The starting design is a 64-residue minibinder built as two helices joined by a loop, and both helices lie against the target. The target is an ArsR family transcriptional regulator from Candidatus Lokiarchaeota archaeon; the sequence used may be one domain of it. Every structure and outcome below is a prediction model's reading of the interface, not a laboratory measurement.

Target sequence: MRIVLGDLPQIFKALGDPTRLKLIRLLMFNNEEKLKVIDLAEKLGISQPAITQHINILKELDLIKSHREKNRIFYYINKIKYTSYQKALNSILELSSMKCKFNGKCSECPDNLQSKKEQ
Starting design: SEEEKEELRKLLKALLKDLKNIKDAADEASEDEDEGGDEFLDFIRKIAERAFKIIQDILDRLNN

Folding the sequences together gives this model.
């Protein structure tokens, strides 16, 4: 797993938009469906040009892909890239867990670890 | 070097701002009547909060 520091700002900026978060969620929930721009615009309640701008941002991160079928374009989540980003982001949560294990104060949800069985 | 320290400080401050924007965006997305997306937004919110704390700690140590 590789995270380059230069990639973090671009990823964080993409996630800092409520419409883009909803778009990602929509595609994740409907990953098996063939969703066109008009479908996305209708479900999110915004114009097609506005959705296209958000799509382009996510395509630059390779988070979503498009597939052309005749004169129609469908959008879907790039499962490989999404899993890679998800794994990298989960590492941030693991740092908190590791700190808890080292510190020994684990009485709440992320701090409640029972791995002190050896000493 | 002092120049490298200043560059890193600037980057860390920009990241903190971006992470705050992520948390605000996730909160706003939740208000707009979400369905089946609570787990995703919760994950994003958690990441933003954790990363913010970690980066703030780093920035604090950089300031000595």
């Amino acid at each position: 797993m590789r995270i380059v520091l230069g990639d973090l700002p671009q990823i964080f900026k993409a996630l800092g938009d409520p419409t883009r978060l909803k778009l990602i969620r929509l595609l994740m929930f409907n990953n098996e469906e063939k969703l066109k721009v008009i479908d996305l615009a209708e479900k999110l309640g915004i114009s097609q040009p506005a959705i296209t701008q958000h799509i382009n941002i996510l395509k630059e991160l390779d988070l979503i892909k498009s597939h052309r079928e005749k004169n129609r374009i469908f959008y879907y989540i790039n499962k490989i890239k999404y899993t890679s980003y998800q794994k990298a982001l989960n590492s941030i949560l693991e740092l908190s867990s590791m700190k808890c294990k080292f510190n020994g104060k684990c009485s709440e949800c992320p701090d409640n670890l029972q791995s002190k069985k050896e000493q | 070097s002092e120049e490298e320290k200043e560059e890193l400080r600037k980057l860390l401050k920009a990241l903190l701002k971006d992470l705050k924007n992520i948390k605000d965006a996730a909160d706003e997305a939740s208000e707009d009547e979400d369905e089946g997306g609570d787990e995703f937004l919760d994950f994003i919110r958690k990441i933003a909060e954790r990363a913010f704390k970690i980066i703030q700690d780093i920035l604090d140590r950089l300031n000595n």

In the modelled complex, helix 1 of the binder runs along target residues Leu5 to Lys22. Its Leu15, Asp18, Leu19 and Ile22 gather around target Phe12, Ala25 sits at Gly16, Asp17 and Pro18, and Asp32 forms a salt bridge with Lys22. Helix 2 places Phe40, Leu41 and Ile44 near target Leu21, and Phe43, Ile47 and Arg50 along the target helix that carries Gln86, Leu89 and Leu93. This design is the first reference.

A25V + E35D + K46E + R50M: a much worse binder, by prediction, so the reference stands. Binder Ala25 touches target Gly16, Asp17 and Pro18; Val25 gives up Asp17 and reaches Leu21. Asp35 gains a salt bridge with target Arg25, Glu46 loses a marginal touch on Leu93, and Met50 keeps Leu93 but not Ser96. The pose shifts, and binder Glu28 and Ala29 lose their contacts with Pro18 and Lys22. The larger valine may crowd the spot beside Gly16, though the four substitutions are not separated.

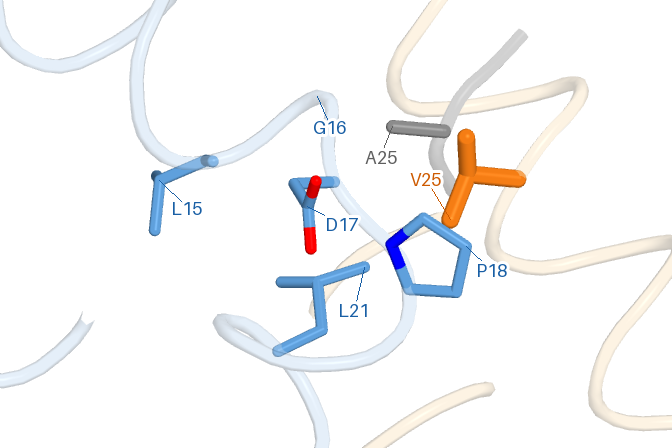
Close-up of A25V, with the old side chain in gray, the new one in orange and target residues Leu15, Gly16, Asp17, Pro18 and Leu21 in blue. Only one of the repeated predictions is pictured each time, with dashes for its possible hydrogen bonds; some don't hold up in repeat predictions, and the text doesn't count them.

Tried A29Q + D32E; binding to the target drops, per model, and the reference is unchanged. Binder Ala29 rests on target Pro18 and Lys22, whereas Gln29 keeps only Lys22. Glu32 preserves the salt bridge with Lys22 but loses the closer packing that Asp32 has there. Nearby, Ala25 loses Gly16 and Asp17. A plausible reason is that the polar glutamine suits Pro18 less well than the small, nonpolar alanine.

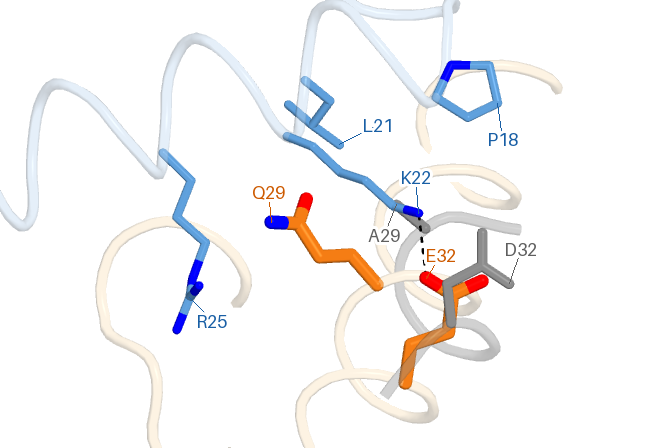
Close-up of A29Q and D32E beside target residues Pro18, Leu21, Lys22 and Arg25.

The takeaway for L15S + I22M: binding is predicted to improve, and this candidate becomes the reference. Binder Ser15 keeps target Phe12 but loses Pro9, which binder Leu11 now covers. Met22 holds the same neighbors as Ile22, target Phe12 and Leu15. Elsewhere, Phe40 gains Tyr82 and Ile54 gains Leu93, while Ala29 loses Pro18. Methionine's long, flexible, nonpolar chain probably suits this greasy patch, but the share owed to each substitution is unknown.

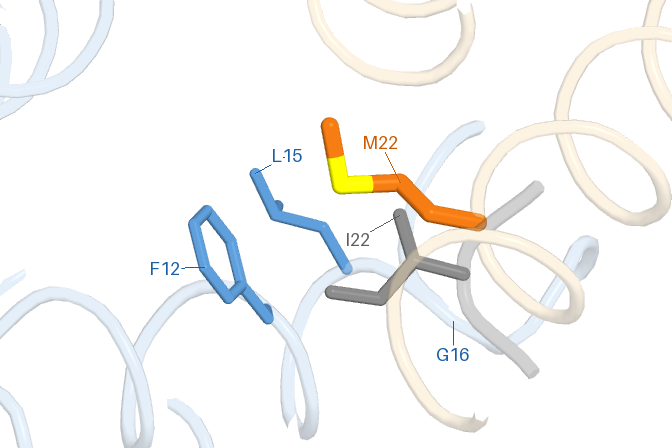
Close-up of I22M beside target residues Phe12, Leu15 and Gly16.

Due to L12Y + I47Q, the interaction is reinforced in the model, and the pair is carried forward. Binder Leu12 makes only marginal contact with target Leu5. Tyr12 lies against both Ile3 and Leu5, and its side chain hydrogen-bonds to the backbone of Ile3. Gln47 keeps target Leu89 but gives up Leu93. The likely gain is at position 12, where tyrosine offers both an aromatic face and a polar group, although no variant tests it alone.

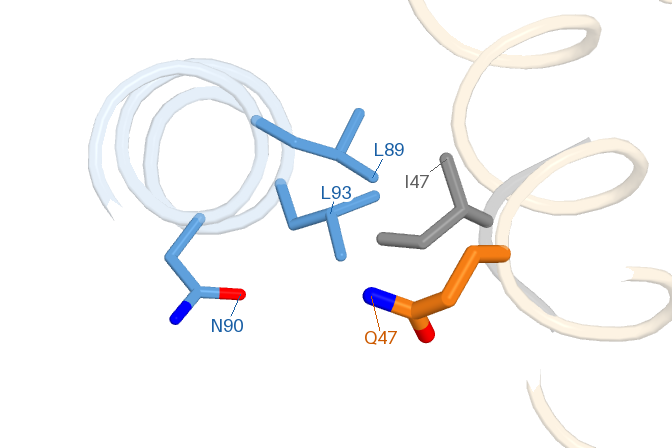
Close-up of I47Q beside target residues Leu89, Asn90 and Leu93.

Adding L19A + M22D + E33P + I55A to the binder should make binding much weaker; the reference stays. In that reference, binder Leu19 and Met22 cover target Phe12, Met22 also meets Leu15, Glu33 pairs with Arg25, and Ile55 lightly touches Ile3, Leu5 and Phe12. The model finds no dependable placement for the variant, so its new contacts cannot be read. A charged Asp22 facing Phe12 and Leu15 is a probable contributor.

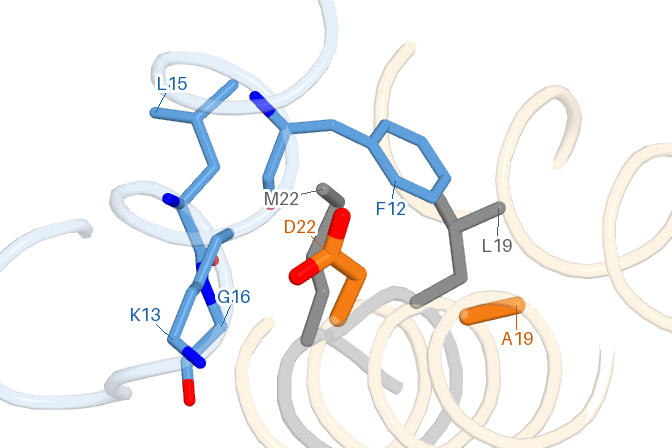
Close-up of M22D and L19A beside target residues Phe12, Lys13, Leu15 and Gly16.

Y12Q + A25L + I44M + I55M: predicted to be a far worse binder, and it is set aside. The reference has Tyr12 on target Ile3 and Leu5, Ala25 at Gly16, Asp17 and Pro18, Ile44 on Leu21, and Ile55 at the edge of the Ile3 and Phe12 region. Again the variant has no trustworthy pose. Leucine is much larger than alanine and may be too big for the Gly16 site, while Gln12 lacks tyrosine's aromatic ring; the bundle cannot tell these apart.

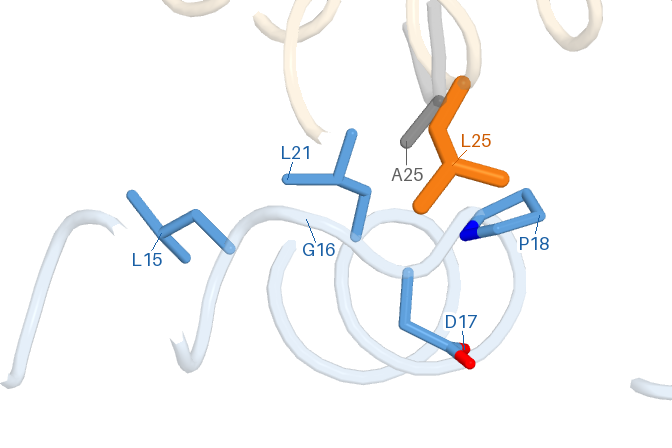
Close-up of A25L, laid onto the earlier design's pose, beside target residues Leu15, Gly16, Asp17, Pro18 and Leu21.

Tried N21L + F40P + A51M + I58L; binding to the target falls sharply, per model, and the reference holds. Binder Phe40 lies against target Ile24, Arg25, Met28 and Phe29, and Ile58 against Ile3. Asn21 and Ala51 have only glancing contacts, with Gly16 and with Leu89 and Leu93. The variant's placement is too uncertain to read. Losing the broad aromatic side chain of Phe40 is a reasonable suspect, since proline is small and cannot replace it.

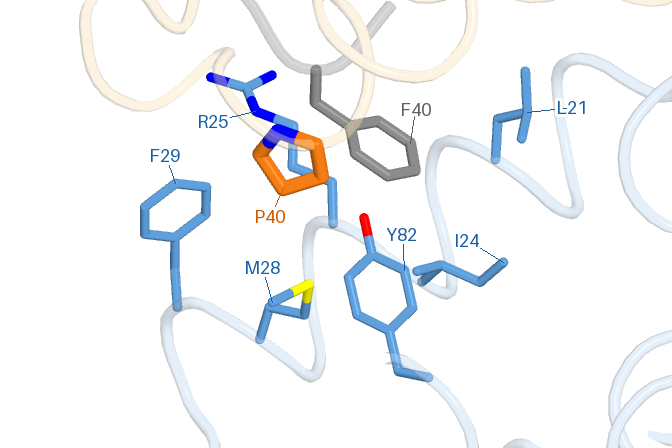
Close-up of F40P beside target residues Leu21, Ile24, Arg25, Met28, Phe29 and Tyr82.

For E4I + D18L + E28D + D57H, the takeaway is that binding deteriorates badly, by prediction; nothing is carried forward. Binder Asp18 sits by target Phe12 and Lys13, Glu28 by Pro18, and Asp57 in a salt bridge with Lys99, while Glu4 has no lasting partner. The model cannot place the variant with confidence. D18L removes a negative charge beside positively charged Lys13, which may hurt, but three other substitutions change with it.

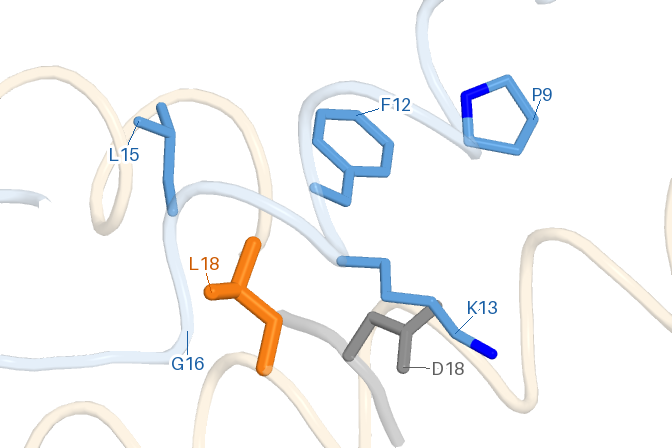
Close-up of D18L, laid onto the earlier design's pose, beside target residues Pro9, Phe12, Lys13, Leu15 and Gly16.

Due to M22Y + D32Q + L41T + I44Y, the interaction is severely undermined, the model expects, and the reference remains. There, Met22 covers target Phe12 and Leu15, Asp32 pairs with Lys22, and Leu41 and Ile44 both meet Leu21. No reliable pose emerges for the variant. Gln32 is uncharged and cannot keep the salt bridge with Lys22, one likely cost among several that cannot be ranked.

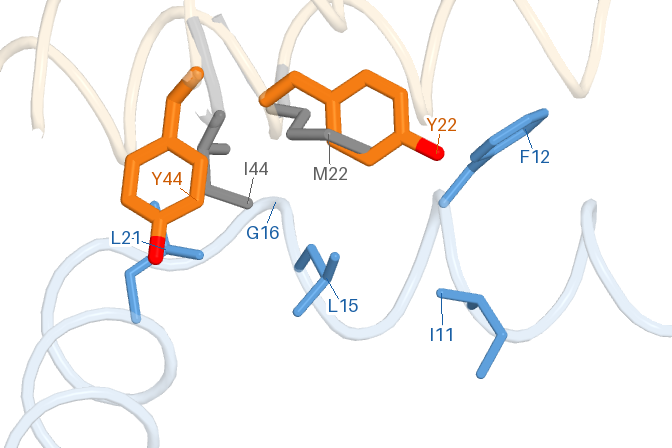
Close-up of M22Y and I44Y, laid onto the earlier design's pose, beside target residues Ile11, Phe12, Leu15, Gly16 and Leu21.

Adding E4W + L19M to the binder should make binding much weaker, so the reference is kept. Binder position 4 has no lasting target contact as glutamate or as tryptophan, and Met19 still lies on target Phe12 as Leu19 does. The pose nevertheless shifts: Leu8 loses Arg2, and Leu11 loses Leu5 and Pro9. The contacts at the two substituted positions do not explain so large a decline.

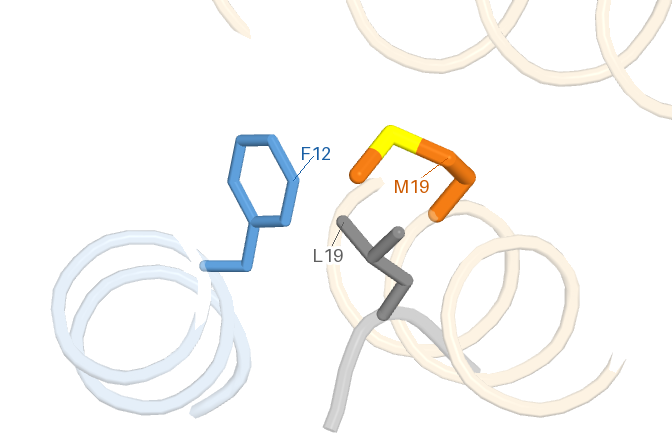
Close-up of L19M beside target residue Phe12.

K23I + R50Q: a better binder, by prediction, and the new reference. Binder position 23 has no settled target contact before or after. Arg50 lies against target Leu93, while Gln50 only grazes it. The one gain is a hydrogen bond between binder Gln47, itself unchanged here, and target Gln86. That bond may help, but the contacts leave most of the improvement unexplained.

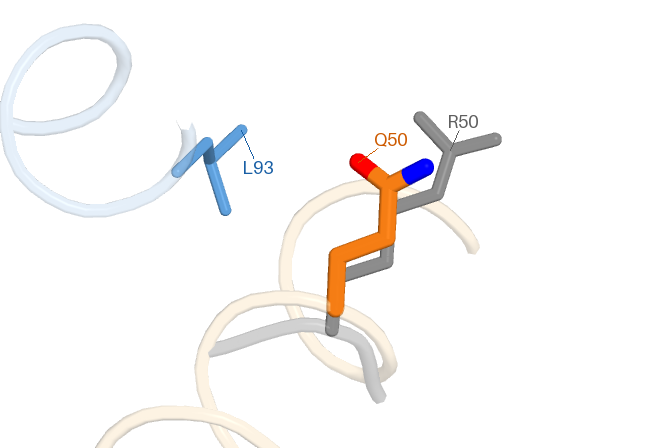
Close-up of R50Q beside target residue Leu93.

Tried N21R + I44V; binding to the target holds steady, per model, and the reference is not replaced. Arg21 has the same slight contact with target Gly16 as Asn21, and Val44 stays on Leu21 as Ile44 does. Binder Asp38 loses its contact with Arg25. Valine is only a little smaller than isoleucine and equally nonpolar, which fits the flat result.

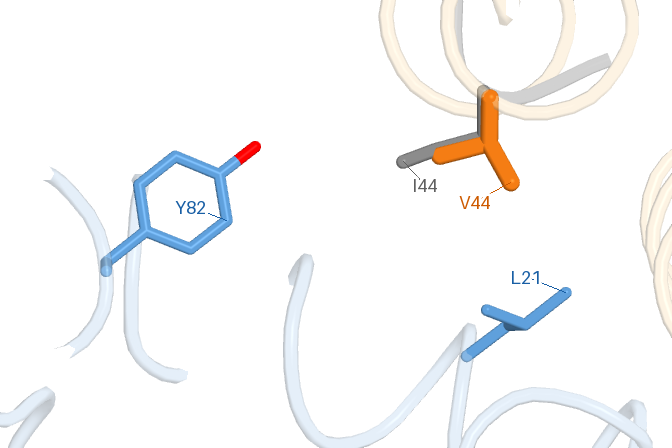
Close-up of I44V beside target residues Leu21 and Tyr82.

The takeaway for L41I + F43Y + I54M + I58V: binding is predicted to hold steady, and the reference stays. Ile41 keeps target Leu21 and adds Arg25. Tyr43 remains marginal, near Gln86 and Asn90. Met54 retains Ser96, gives up Ile92 and Leu93, and gains Ile3, while Val58 moves from Ile3 to Met1. The Asp57 salt bridge with Lys99 disappears. All four replacements keep a largely nonpolar character, so gains and losses may simply offset.

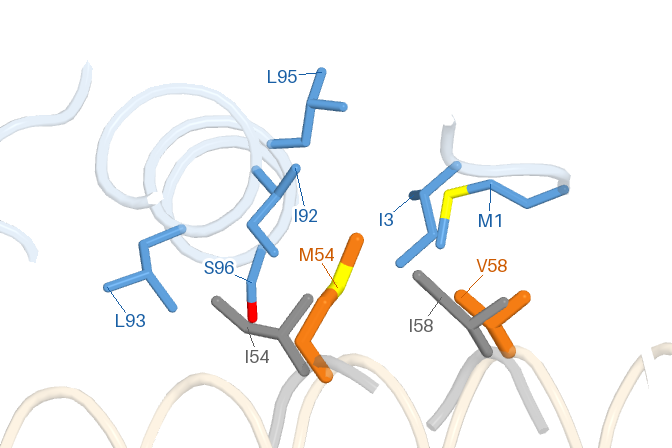
Close-up of I54M and I58V beside target residues Met1, Ile3, Ile92, Leu93, Leu95 and Ser96.

Due to D57Y + L62R, the interaction is severely undermined in the model, and the reference remains. Tyr57 lacks the salt bridge that Asp57 makes with target Lys99, and Arg62 loses Leu62's faint touch on Met1. Farther away, Leu8 loses Arg2 and Tyr12 loses Ile3, including the hydrogen bond to its backbone. The missing salt bridge is a poor explanation by itself, because the preceding candidate also lacks it without a predicted penalty.

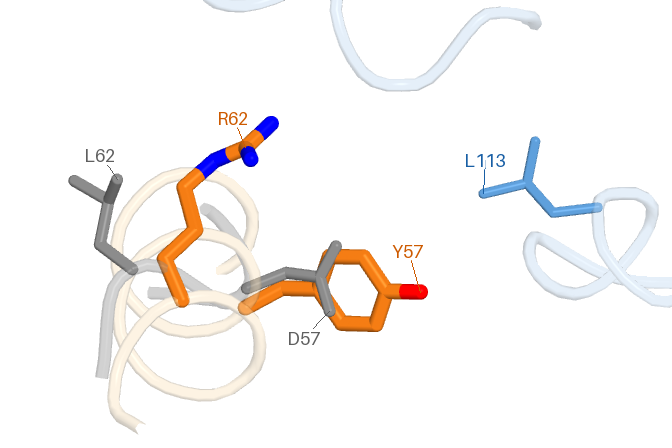
Close-up of D57Y and L62R, with the old binder laid onto the new pose, beside target residue Leu113.

Adding N21R + E35R + L41Y + F43K to the binder should make binding tighter, and this candidate becomes the reference. Binder Leu41 meets only target Leu21; Tyr41 also reaches Lys22 and Arg25. Phe43 has marginal contact with Tyr82 and Gln86, whereas Lys43 hydrogen-bonds to Gln86. Arg21 still only grazes Gly16, Arg35 has no settled contact, and the Glu33 salt bridge with Arg25 is lost. The larger, aromatic Tyr41 and the polar Lys43 plausibly outweigh that loss.

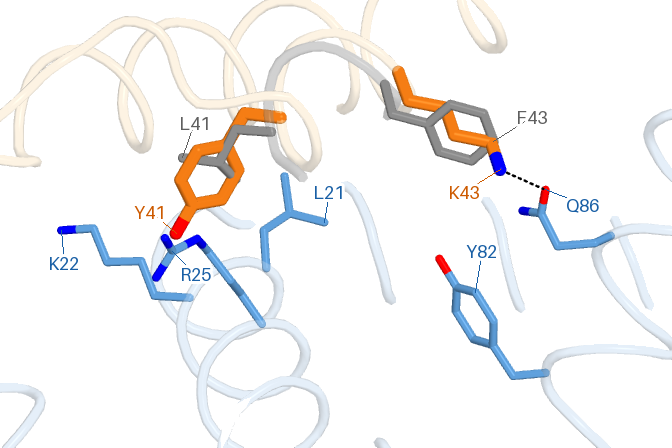
Close-up of L41Y and F43K beside target residues Leu21, Lys22, Arg25, Tyr82 and Gln86.

L8I + L19F + A29L + I44L: a much worse binder, by prediction, and the reference is retained. Ile8 keeps target Arg2, Phe19 keeps Phe12, and Leu29 keeps Pro18 and Lys22 while adding Leu21. Leu44, however, has only a loose hold on Leu21 and Tyr85, and binder Asp32 loses its packing on Lys22. Extra bulk at position 29 may disturb this neighborhood, but the contacts do not account for the size of the drop.

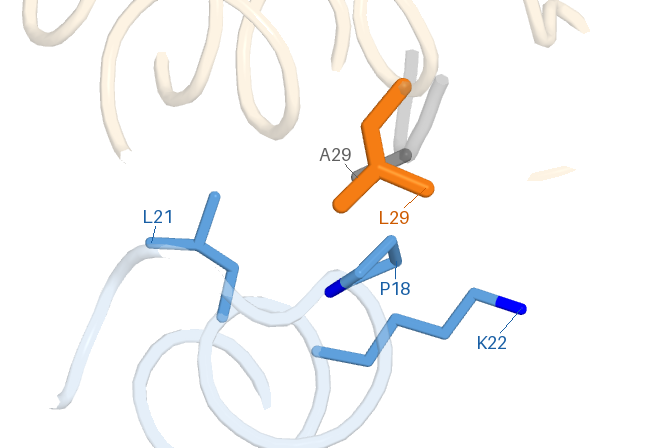
Close-up of A29L beside target residues Pro18, Leu21 and Lys22.

The best design overall is therefore the one that introduced N21R + E35R + L41Y + F43K, which also carries L15S, I22M, L12Y, I47Q, K23I and R50Q. It is predicted to bind far better than the starting design, with a confidently modelled interface.

Final design: SEEEKEELRKLYKASLKDLKRMIDAADEASEDEDRGGDEFYDKIRKQAEQAFKIIQDILDRLNN

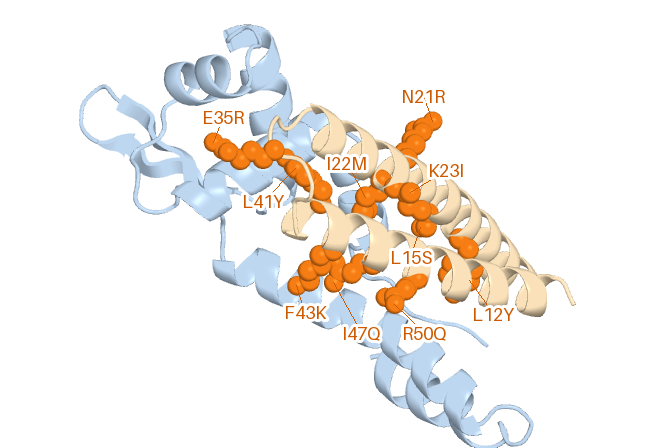
The whole final complex, with the target in pale blue, the binder in pale orange and the side chains that differ from the start as orange spheres.

Taken together, the predictions favor a binder whose first helix covers target Phe12 and Leu15 with nonpolar side chains, here Leu19 and Met22, and keeps Asp18 near Lys13. Beside Gly16 and Pro18 they favor small alanines at positions 25 and 29: each larger replacement tried there belongs to a losing candidate, though never alone. Tyr12 suits the Ile3 and Leu5 edge, and Asp32 suits Lys22. On the second helix, Phe40 and Tyr41 cover the surface from Leu21 to Met28, a branched nonpolar residue at 44 meets Leu21, and polar Lys43 and Gln47 answer Gln86. Ile54 and Ile58 cover the nonpolar end around Ile92, Leu93 and Ile3, where modest nonpolar swaps appear tolerated. What the predictions advise against is an acid facing Phe12, added bulk beside Gly16, proline in place of Phe40, and loss of the negative charges opposite Lys13 and Lys22. Since most of these changes were tested in groups, each is a lead to test singly, not a settled rule.